The target is a DUF3331 domain-containing protein from Paraburkholderia, possibly just one domain of it.

Target sequence: MAARAVFNGRVPTIRSIEWQTDTTVLVSWSDATRGSYLDQTWRAGYARVSGVCALSGMSVKRGDVVFRPFHRGTAPPSNALDMILASVLTRYAAGQLVLA

Starting nanobody, numbered sequentially along the chain: QVQLVESGGGLVQAGDSLRLSCAASGRTSGIIEMGWFRQAPGKERERVASIFPALDAPDYADSVKGRFTISRDNAKRTLYLQMNTLKPEDTAVYYCAAVDTSNNTYWGQGTQVTVSS

Folding the sequences together gives this model.
């Protein structure tokens, strides 16, 4: 499930995404400027602001279901404001399975 | 493994309403997204509406926004599609689908919806 978002010439590399529960995924990613994480926990929620999906580059609107990095008791990660559209995670995977 | 069974399709006139049901059975605890797809003759299957059950967060194709409503009854493990203001263009076989945490996709058998002018 390696995928890449391309926007404004800047691309974080999503190395892997693994569903942990119906509301959490483990995301491994790297970026030349922001560093990297192995198996970072991301949680589902609603987008609080507009933005861009880190996986697909599609627009995110306030109120969209997104996954965001979760952290507790530590400094925020360098990608704390990143969002991935939940629909991108399920529809792209489902679409690939359906089309194949 | 999850089994999905659609019901509620039929023949209606333009402007009518219809409600589709999708009963889910089996190991439904790992389902992360459910949805309705449709396929008209000679066309590719297209997404109509979807929902993340744990968040009760619906999403709709542009062609049905404002007319269709997706919902779920957790106690009965049933997904619904309320279709209002039906048009002949809505004529299709409607399929229920679900995706689990292992990225397995499950499909129902489909239910025919026919909207006459």
């Amino acid at each position: 499930m390696a995928a890449r978002a391309v926007f404004n010439g800047r691309v974080p590399t999503i190395r892997s995404i693994e569903w942990q529960t119906d509301t959490t995924v483990l995301v491994s990613w790297s970026d030349a400027t922001r560093g990297s994480y192995l198996d970072q926990t991301w949680r589902a929620g609603y987008a609080r602001v507009s933005g861009v999906c880190a996986l697909s580059g599609m627009s995110v609107k306030r109120g969209d279901v997104v996954f965001r990095p979760f952290h507790r008791g530590t400094a925020p990660p360098s990608n704390a404001l990143d969002m991935i559209l939940a629909s991108v995670l399920t529809r792209y995977a489902a679409g690939q399975l359906v089309l194949a | 493994q999850v089994q999905l069974v659609e019901s509620g399709g039929g023949l209606v006139q333009a402007g009518d309403s219809l409600r589709l049901s999708c009963a889910a059975s089996g190991r439904t605890s790992g389902i992360i997204e459910m949805g309705w797809f449709r396929q008209a003759p000679g066309k590719e299957r297209e997404r109509v509406a979807s929902i993340f059950p744990a968040l009760d967060a619906p999403d709709y194709a542009d062609s049905v926004k404002g007319r269709f409503t997706i919902s779920r009854d957790n106690a009965k493990r049933t997904l619904y599609l309320q279709m209002n203001t039906l048009k002949p263009e809505d004529t299709a076989v409607y399929y229920c689908a679900a995706v689990d945490t292992s990225n397995n996709t499950y499909w129902g058998q489909g239910t025919q919806v026919t909207v006459s002018s």

Nothing here is measured: all structures and binding effects are computational predictions.

Q: True or false: E33T+F52Y+N103L is predicted to cost the binder some of its binding.

A: False; predicted binding improves greatly, and this becomes the template, the design that further changes build on. In CDR2, Phe52 rested on the target's Ala86 and Thr90. Tyr52 also reaches Asp22, Phe67 and Leu89, and hydrogen bonds to Trp19 and the Asp22 backbone, as its added hydroxyl allows. In CDR1, Thr33 gives up glutamate's hydrogen bond to target Thr90 but packs there and against Ala93. In CDR3, Leu103 trades a hydrogen bond to target Trp19 for nonpolar contact with Ala3, Ala5 and Trp19. This round cannot divide the credit among the three.

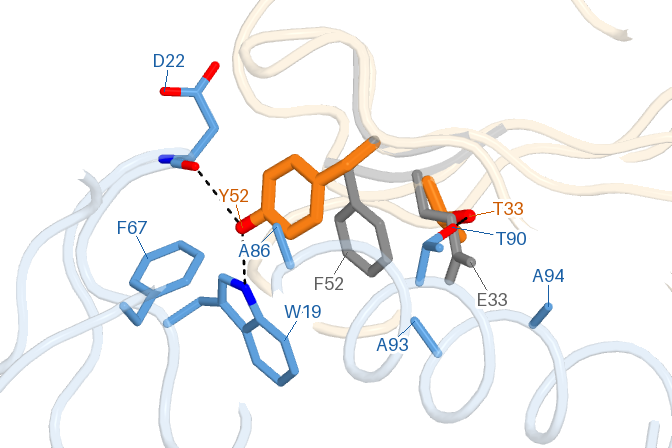
F52Y and E33T near Trp19, Asp22 and Thr90, with the old binder overlaid on the new pose, old side chains gray, new ones orange and target residues blue. The close-ups each come from a single predicted structure, whose polar contacts are dashed; the text goes by what most predictions agree on, which may be fewer bonds.

Q: What is the expected affinity change for L103V?

A: A large decrease. Leu103 lay against the target's Ala3, Ala5 and Trp19, whereas Val103 only grazes Gln96. Both are hydrophobic, so leucine's longer reach is probably what matters.

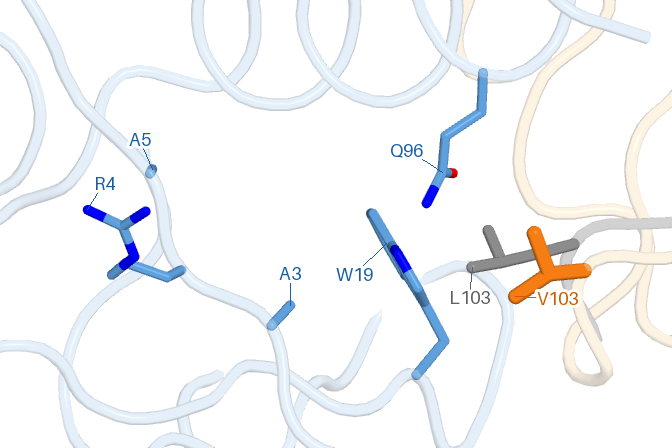
L103V with target Ala3, Ala5, Trp19 and Gln96.

Q: Is T33Q+A97G+S102I predicted to bind better or worse than the template?

A: Much worse. Thr33 sat against the target's Thr90 and Ala93, while in CDR3, Ala97 touched target Leu97 and Ser102 brushed Ala3. The variant has no reliable placement on the target, so there are no new contacts to explain the loss.

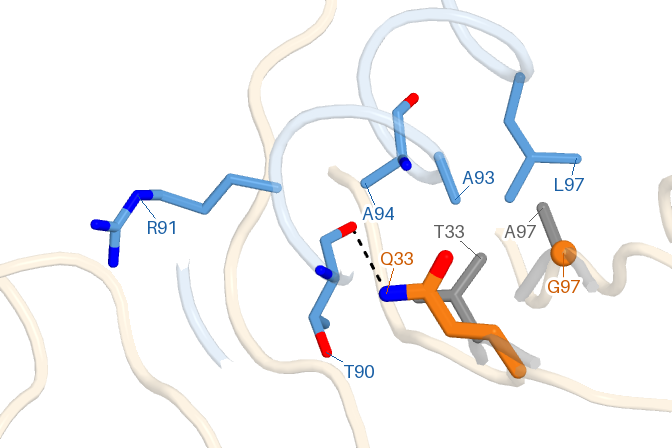
T33Q and A97G with target Thr90, Ala93 and Leu97.

Q: True or false: S50K would weaken predicted binding.

A: True, and by a lot. Lys50 in CDR2 keeps serine's hydrogen bond to target Thr90, but the pose shifts. Some contacts form, while the binder's Ile32 leaves target Asp22 and its Phe37 leaves Ala94 and Leu97. A long, charged side chain may not fit where serine did.

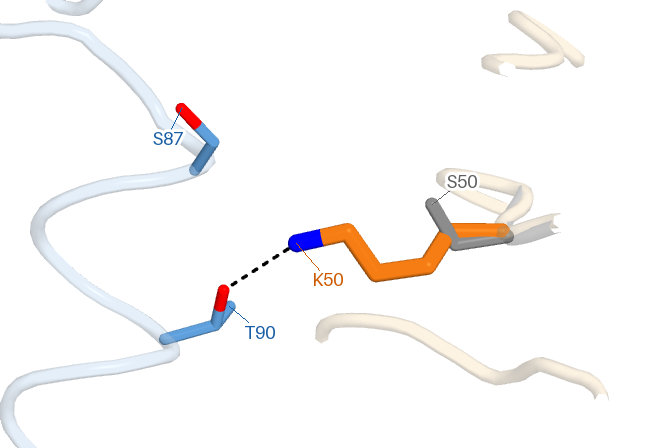
S50K near target Ser87 and Thr90, with the old binder overlaid on the new pose.

Q: How is affinity expected to respond to A54P?

A: It rises, and Pro54 joins the template. Ala54 in CDR2 touched only the target's Asp22; proline adds Thr23 and may stiffen the binder's loop in a useful shape. Nearby, Tyr52 now packs against target Trp19, Ala44 and Val65. The gain comes despite lost hydrogen bonds from Tyr52 to target Trp19 and from Ser50 to target Thr90.

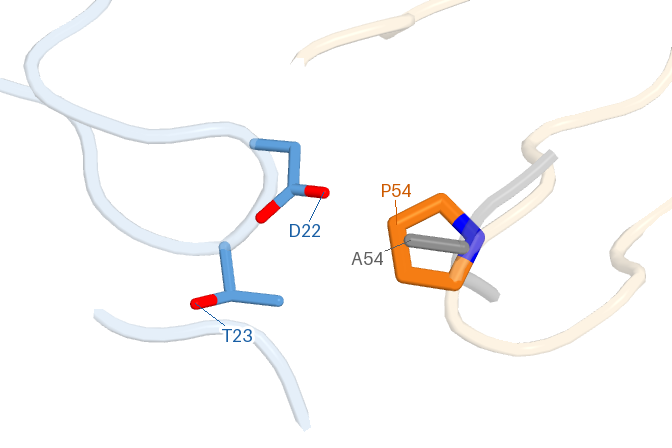
A54P beside target Asp22 and Thr23.

Q: Suppose I order L55F. Should I expect better or worse binding?

A: Better, by prediction, so the template takes on Phe55. This CDR2 position meets the same target residues before and after: Ala44, Gly45, Tyr46 and Val65. A broad aromatic ring plausibly covers these strands more fully than leucine does. The binder's framework Arg47 also picks up contact with target Arg91.

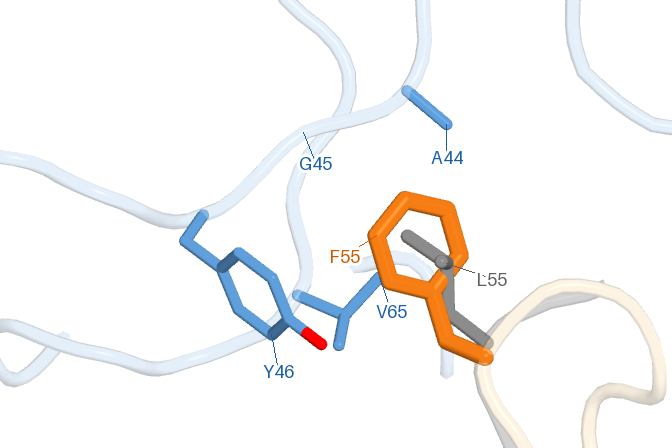
L55F against target Ala44, Gly45, Tyr46 and Val65.

Q: True or false: P54V is expected to give up some binding.

A: True; predicted binding falls. Valine touches the target's Asp22 and Thr23 just as proline did, so the local contacts don't explain it. Losing proline's backbone constraint might, since contacts also rearrange farther off, with Leu103 leaving target Ala93.

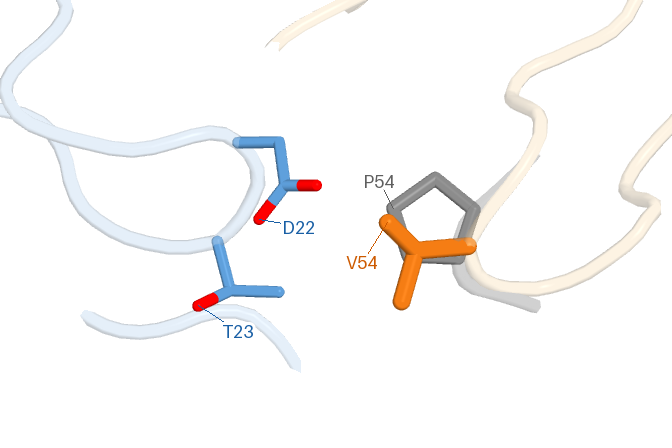
P54V beside target Asp22 and Thr23.

Q: What happens to predicted affinity with Y52F+F55H+L103M?

A: It drops sharply. Phe52 keeps tyrosine's packing but has no hydroxyl, and the hydrogen bond to the target's Asp22 backbone disappears. The smaller, more polar His55 loses target Gly45. Met103 keeps target Ala3 and Ala93 and adds Gln96. The first two changes look the likelier causes, though none is tested alone.

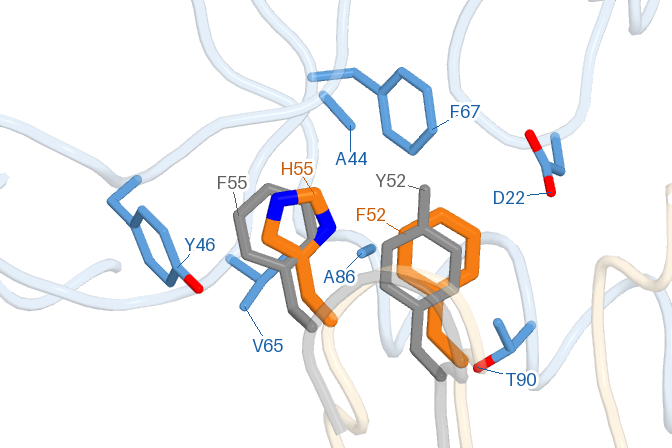
Y52F and F55H with target Asp22, Ala44, Tyr46, Val65 and Phe67.

Q: Would S102G bind better or worse than the template, according to the prediction?

A: Neither; it is about the same, and the template keeps Ser102. Serine and glycine both merely skim the target's Ala3, so this side chain seems to contribute little.

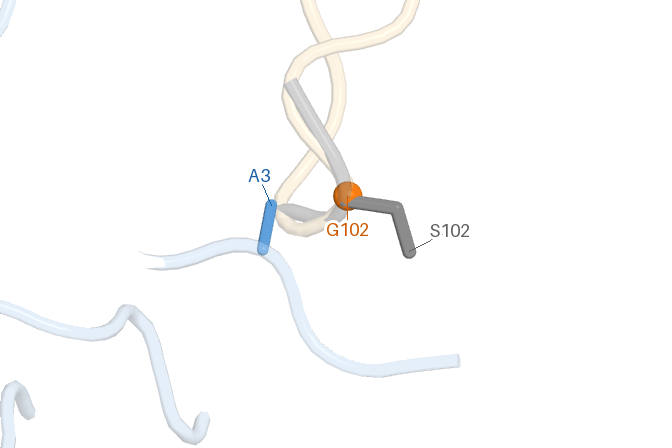
S102G near target Ala3.

Q: True or false: F55I costs the binder some predicted affinity.

A: True, a great deal. Ile55 holds on to the target's Tyr46 and Val65 but loses Ala44 and Gly45. Leucine, the same size, reached all four, which suggests that isoleucine's branching close to the backbone is the wrong shape for this patch.

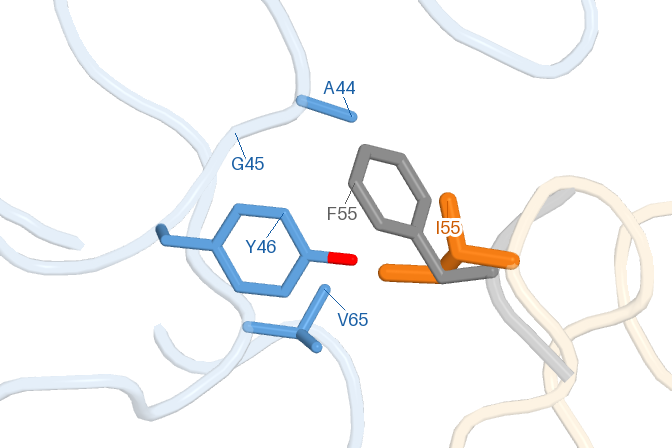
F55I with target Ala44, Gly45, Tyr46 and Val65.

Q: What affinity change is expected from Y52I?

A: A steep decrease. Tyr52 spanned the target's Trp19, Ala44, Val65, Phe67, Ala86 and Thr90. Ile52 touches just Val65, Ala86 and Ser87, and the hydrogen bond to the Asp22 backbone is gone. A short aliphatic side chain apparently cannot bridge this space between the target's strands and helix.

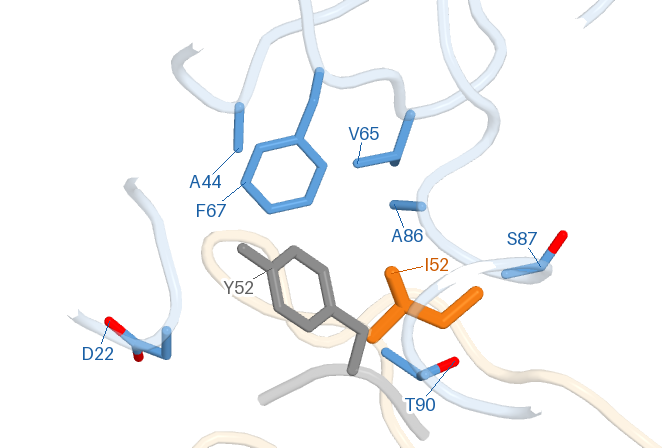
Y52I with target Asp22, Val65, Phe67, Ala86 and Ser87.

Q: If I order P54H, is it predicted to bind better or worse?

A: Far worse. His54 keeps proline's contact with target Thr23 but loses Asp22, and the binder's Tyr52 comes away from target Trp19. With alanine and valine also trailing proline, the loop seems to benefit from that compact, rigid ring.

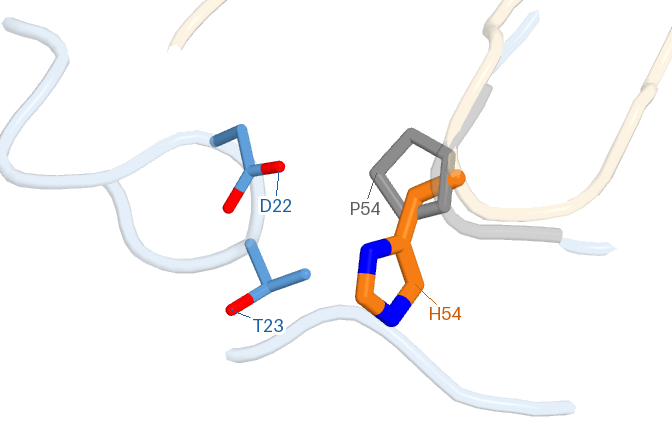
P54H beside target Asp22 and Thr23.

Q: True or false: I32K+P54E+D59E would reduce predicted binding.

A: True, severely. In the template, Ile32 of CDR1 packs against the target's Trp19 and Asp22, Pro54 meets Asp22 and Thr23, and Asp59 of CDR2 forms a salt bridge with target Arg91. The variant yields no trustworthy pose. Putting charges at two packing positions, one a glutamate beside the target's acidic Asp22, could be responsible, but that is only a guess.

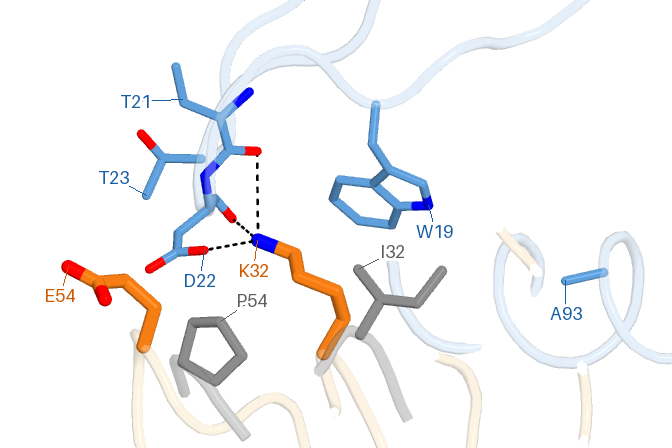
I32K and P54E with target Trp19, Asp22 and Thr23.

Q: Which way is affinity expected to move with A57P?

A: Down, a long way. Ala57 in CDR2 touched the target's Val65, while Pro57 makes no consistent contact. The binder's Asp59 also leaves target Ser87, and its Arg47 leaves Arg91 and Gln96. The restricted backbone that seems to help at position 54 may distort the loop here.

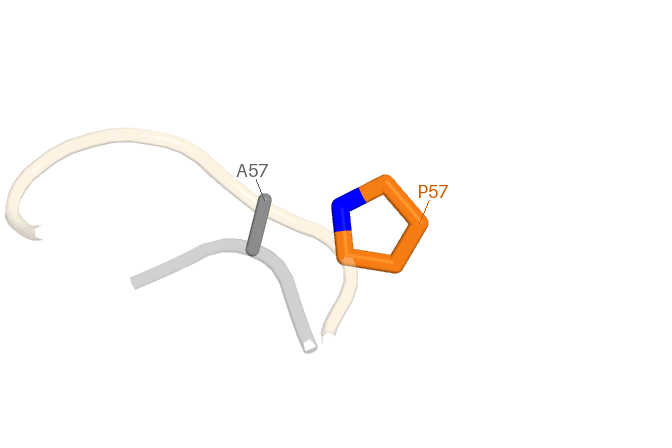
A57P, with the old binder overlaid on the new pose and no target residue near enough to draw.

Q: Is T101N likely to bind better or worse than the template?

A: Neither; the prediction is about level, and Thr101 stays. This CDR3 threonine packs against the target's Trp19 and Thr21, whereas asparagine hydrogen bonds to the Gln20 backbone. One interaction appears to compensate for the other.

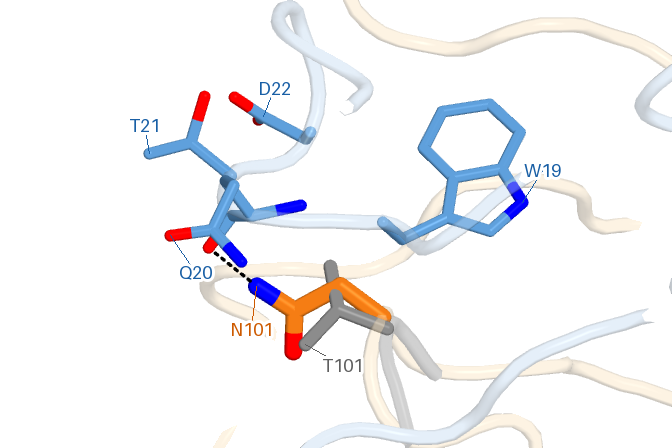
T101N with target Trp19, Gln20 and Thr21.

Q: True or false: T33L+Y52N+L103E is predicted to lose binding.

A: True; the loss is large, and the binder docks differently. Leu33 moves from the target's Thr90 to Ala44, Gly45 and Tyr46. Asn52 exchanges tyrosine's broad packing for contact with target Arg43 and a hydrogen bond to the Ala44 backbone. Glu103 lands on target Ala86 and Ser87, having left Ala3 and Ala93. Replacing both the aromatic ring and the leucine with polar groups probably undermines the original pose.

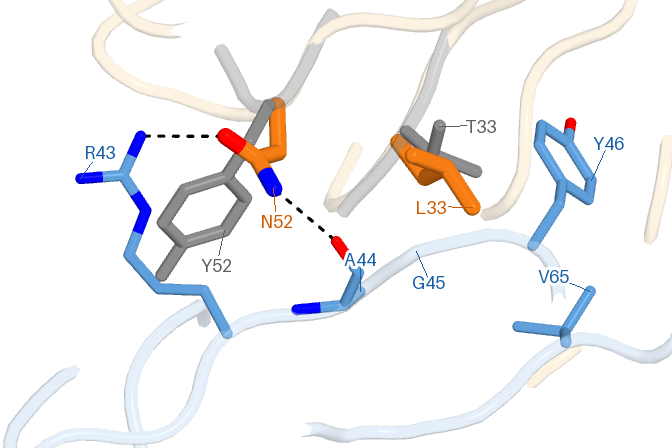
Y52N and T33L near target Arg43, Ala44 and Tyr46, with the old binder overlaid on the new pose.

Q: What is the expected effect of I31L+T33A+Y52R on affinity?

A: A decrease, with a changed pose. Leu31 in CDR1, like isoleucine, hardly reaches the target's Asp22. Ala33 moves from target Thr90 to Leu99, and Arg52 leaves tyrosine's site to hydrogen bond with the target's backbone at Leu99 and Ala100. A flexible, charged side chain likely suits that largely nonpolar site poorly, though the changes are not separated.

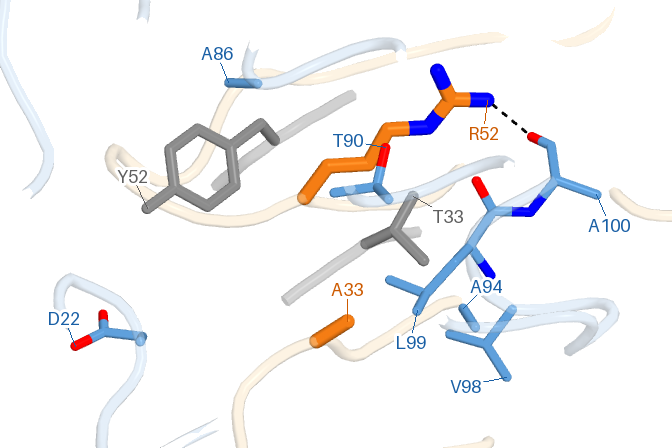
Y52R and T33A with target Asp22, Thr90, Leu99 and Ala100.

The best design overall carries E33T+F52Y+A54P+L55F+N103L. It is predicted to bind far better than the start, with a confidently modelled interface.

Final sequence: QVQLVESGGGLVQAGDSLRLSCAASGRTSGIITMGWFRQAPGKERERVASIYPPFDAPDYADSVKGRFTISRDNAKRTLYLQMNTLKPEDTAVYYCAAVDTSLNTYWGQGTQVTVSS

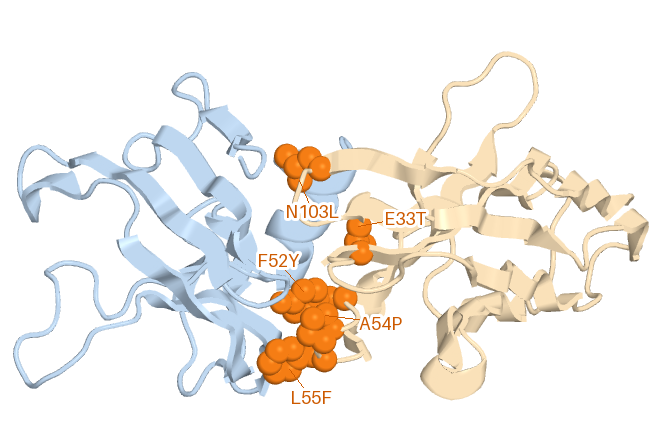
The whole final complex, with the target pale blue, the binder pale orange and side chains that differ from the start as orange spheres.

For this target, the predictions favor a binder with a well-fitted, largely nonpolar CDR2. They favor tyrosine at 52, packing among the target's Trp19, Phe67 and Thr90 and hydrogen bonding to the Asp22 backbone; proline at 54, beside target Asp22 and Thr23; and phenylalanine at 55, across target Ala44 to Tyr46 and Val65. In CDR3, position 103 does best with a hydrophobic side chain of leucine's reach. The binder's Ile32, Thr33 and Asp59, the last paired with target Arg91, support the interface but are never changed alone.

Position 101 tolerates asparagine and 102 tolerates glycine. The predictions argue against lysine at 50, isoleucine at 52 or 55, valine or histidine at 54, proline at 57 and valine at 103: on this surface, being hydrophobic appears to help only when the length and shape also fit.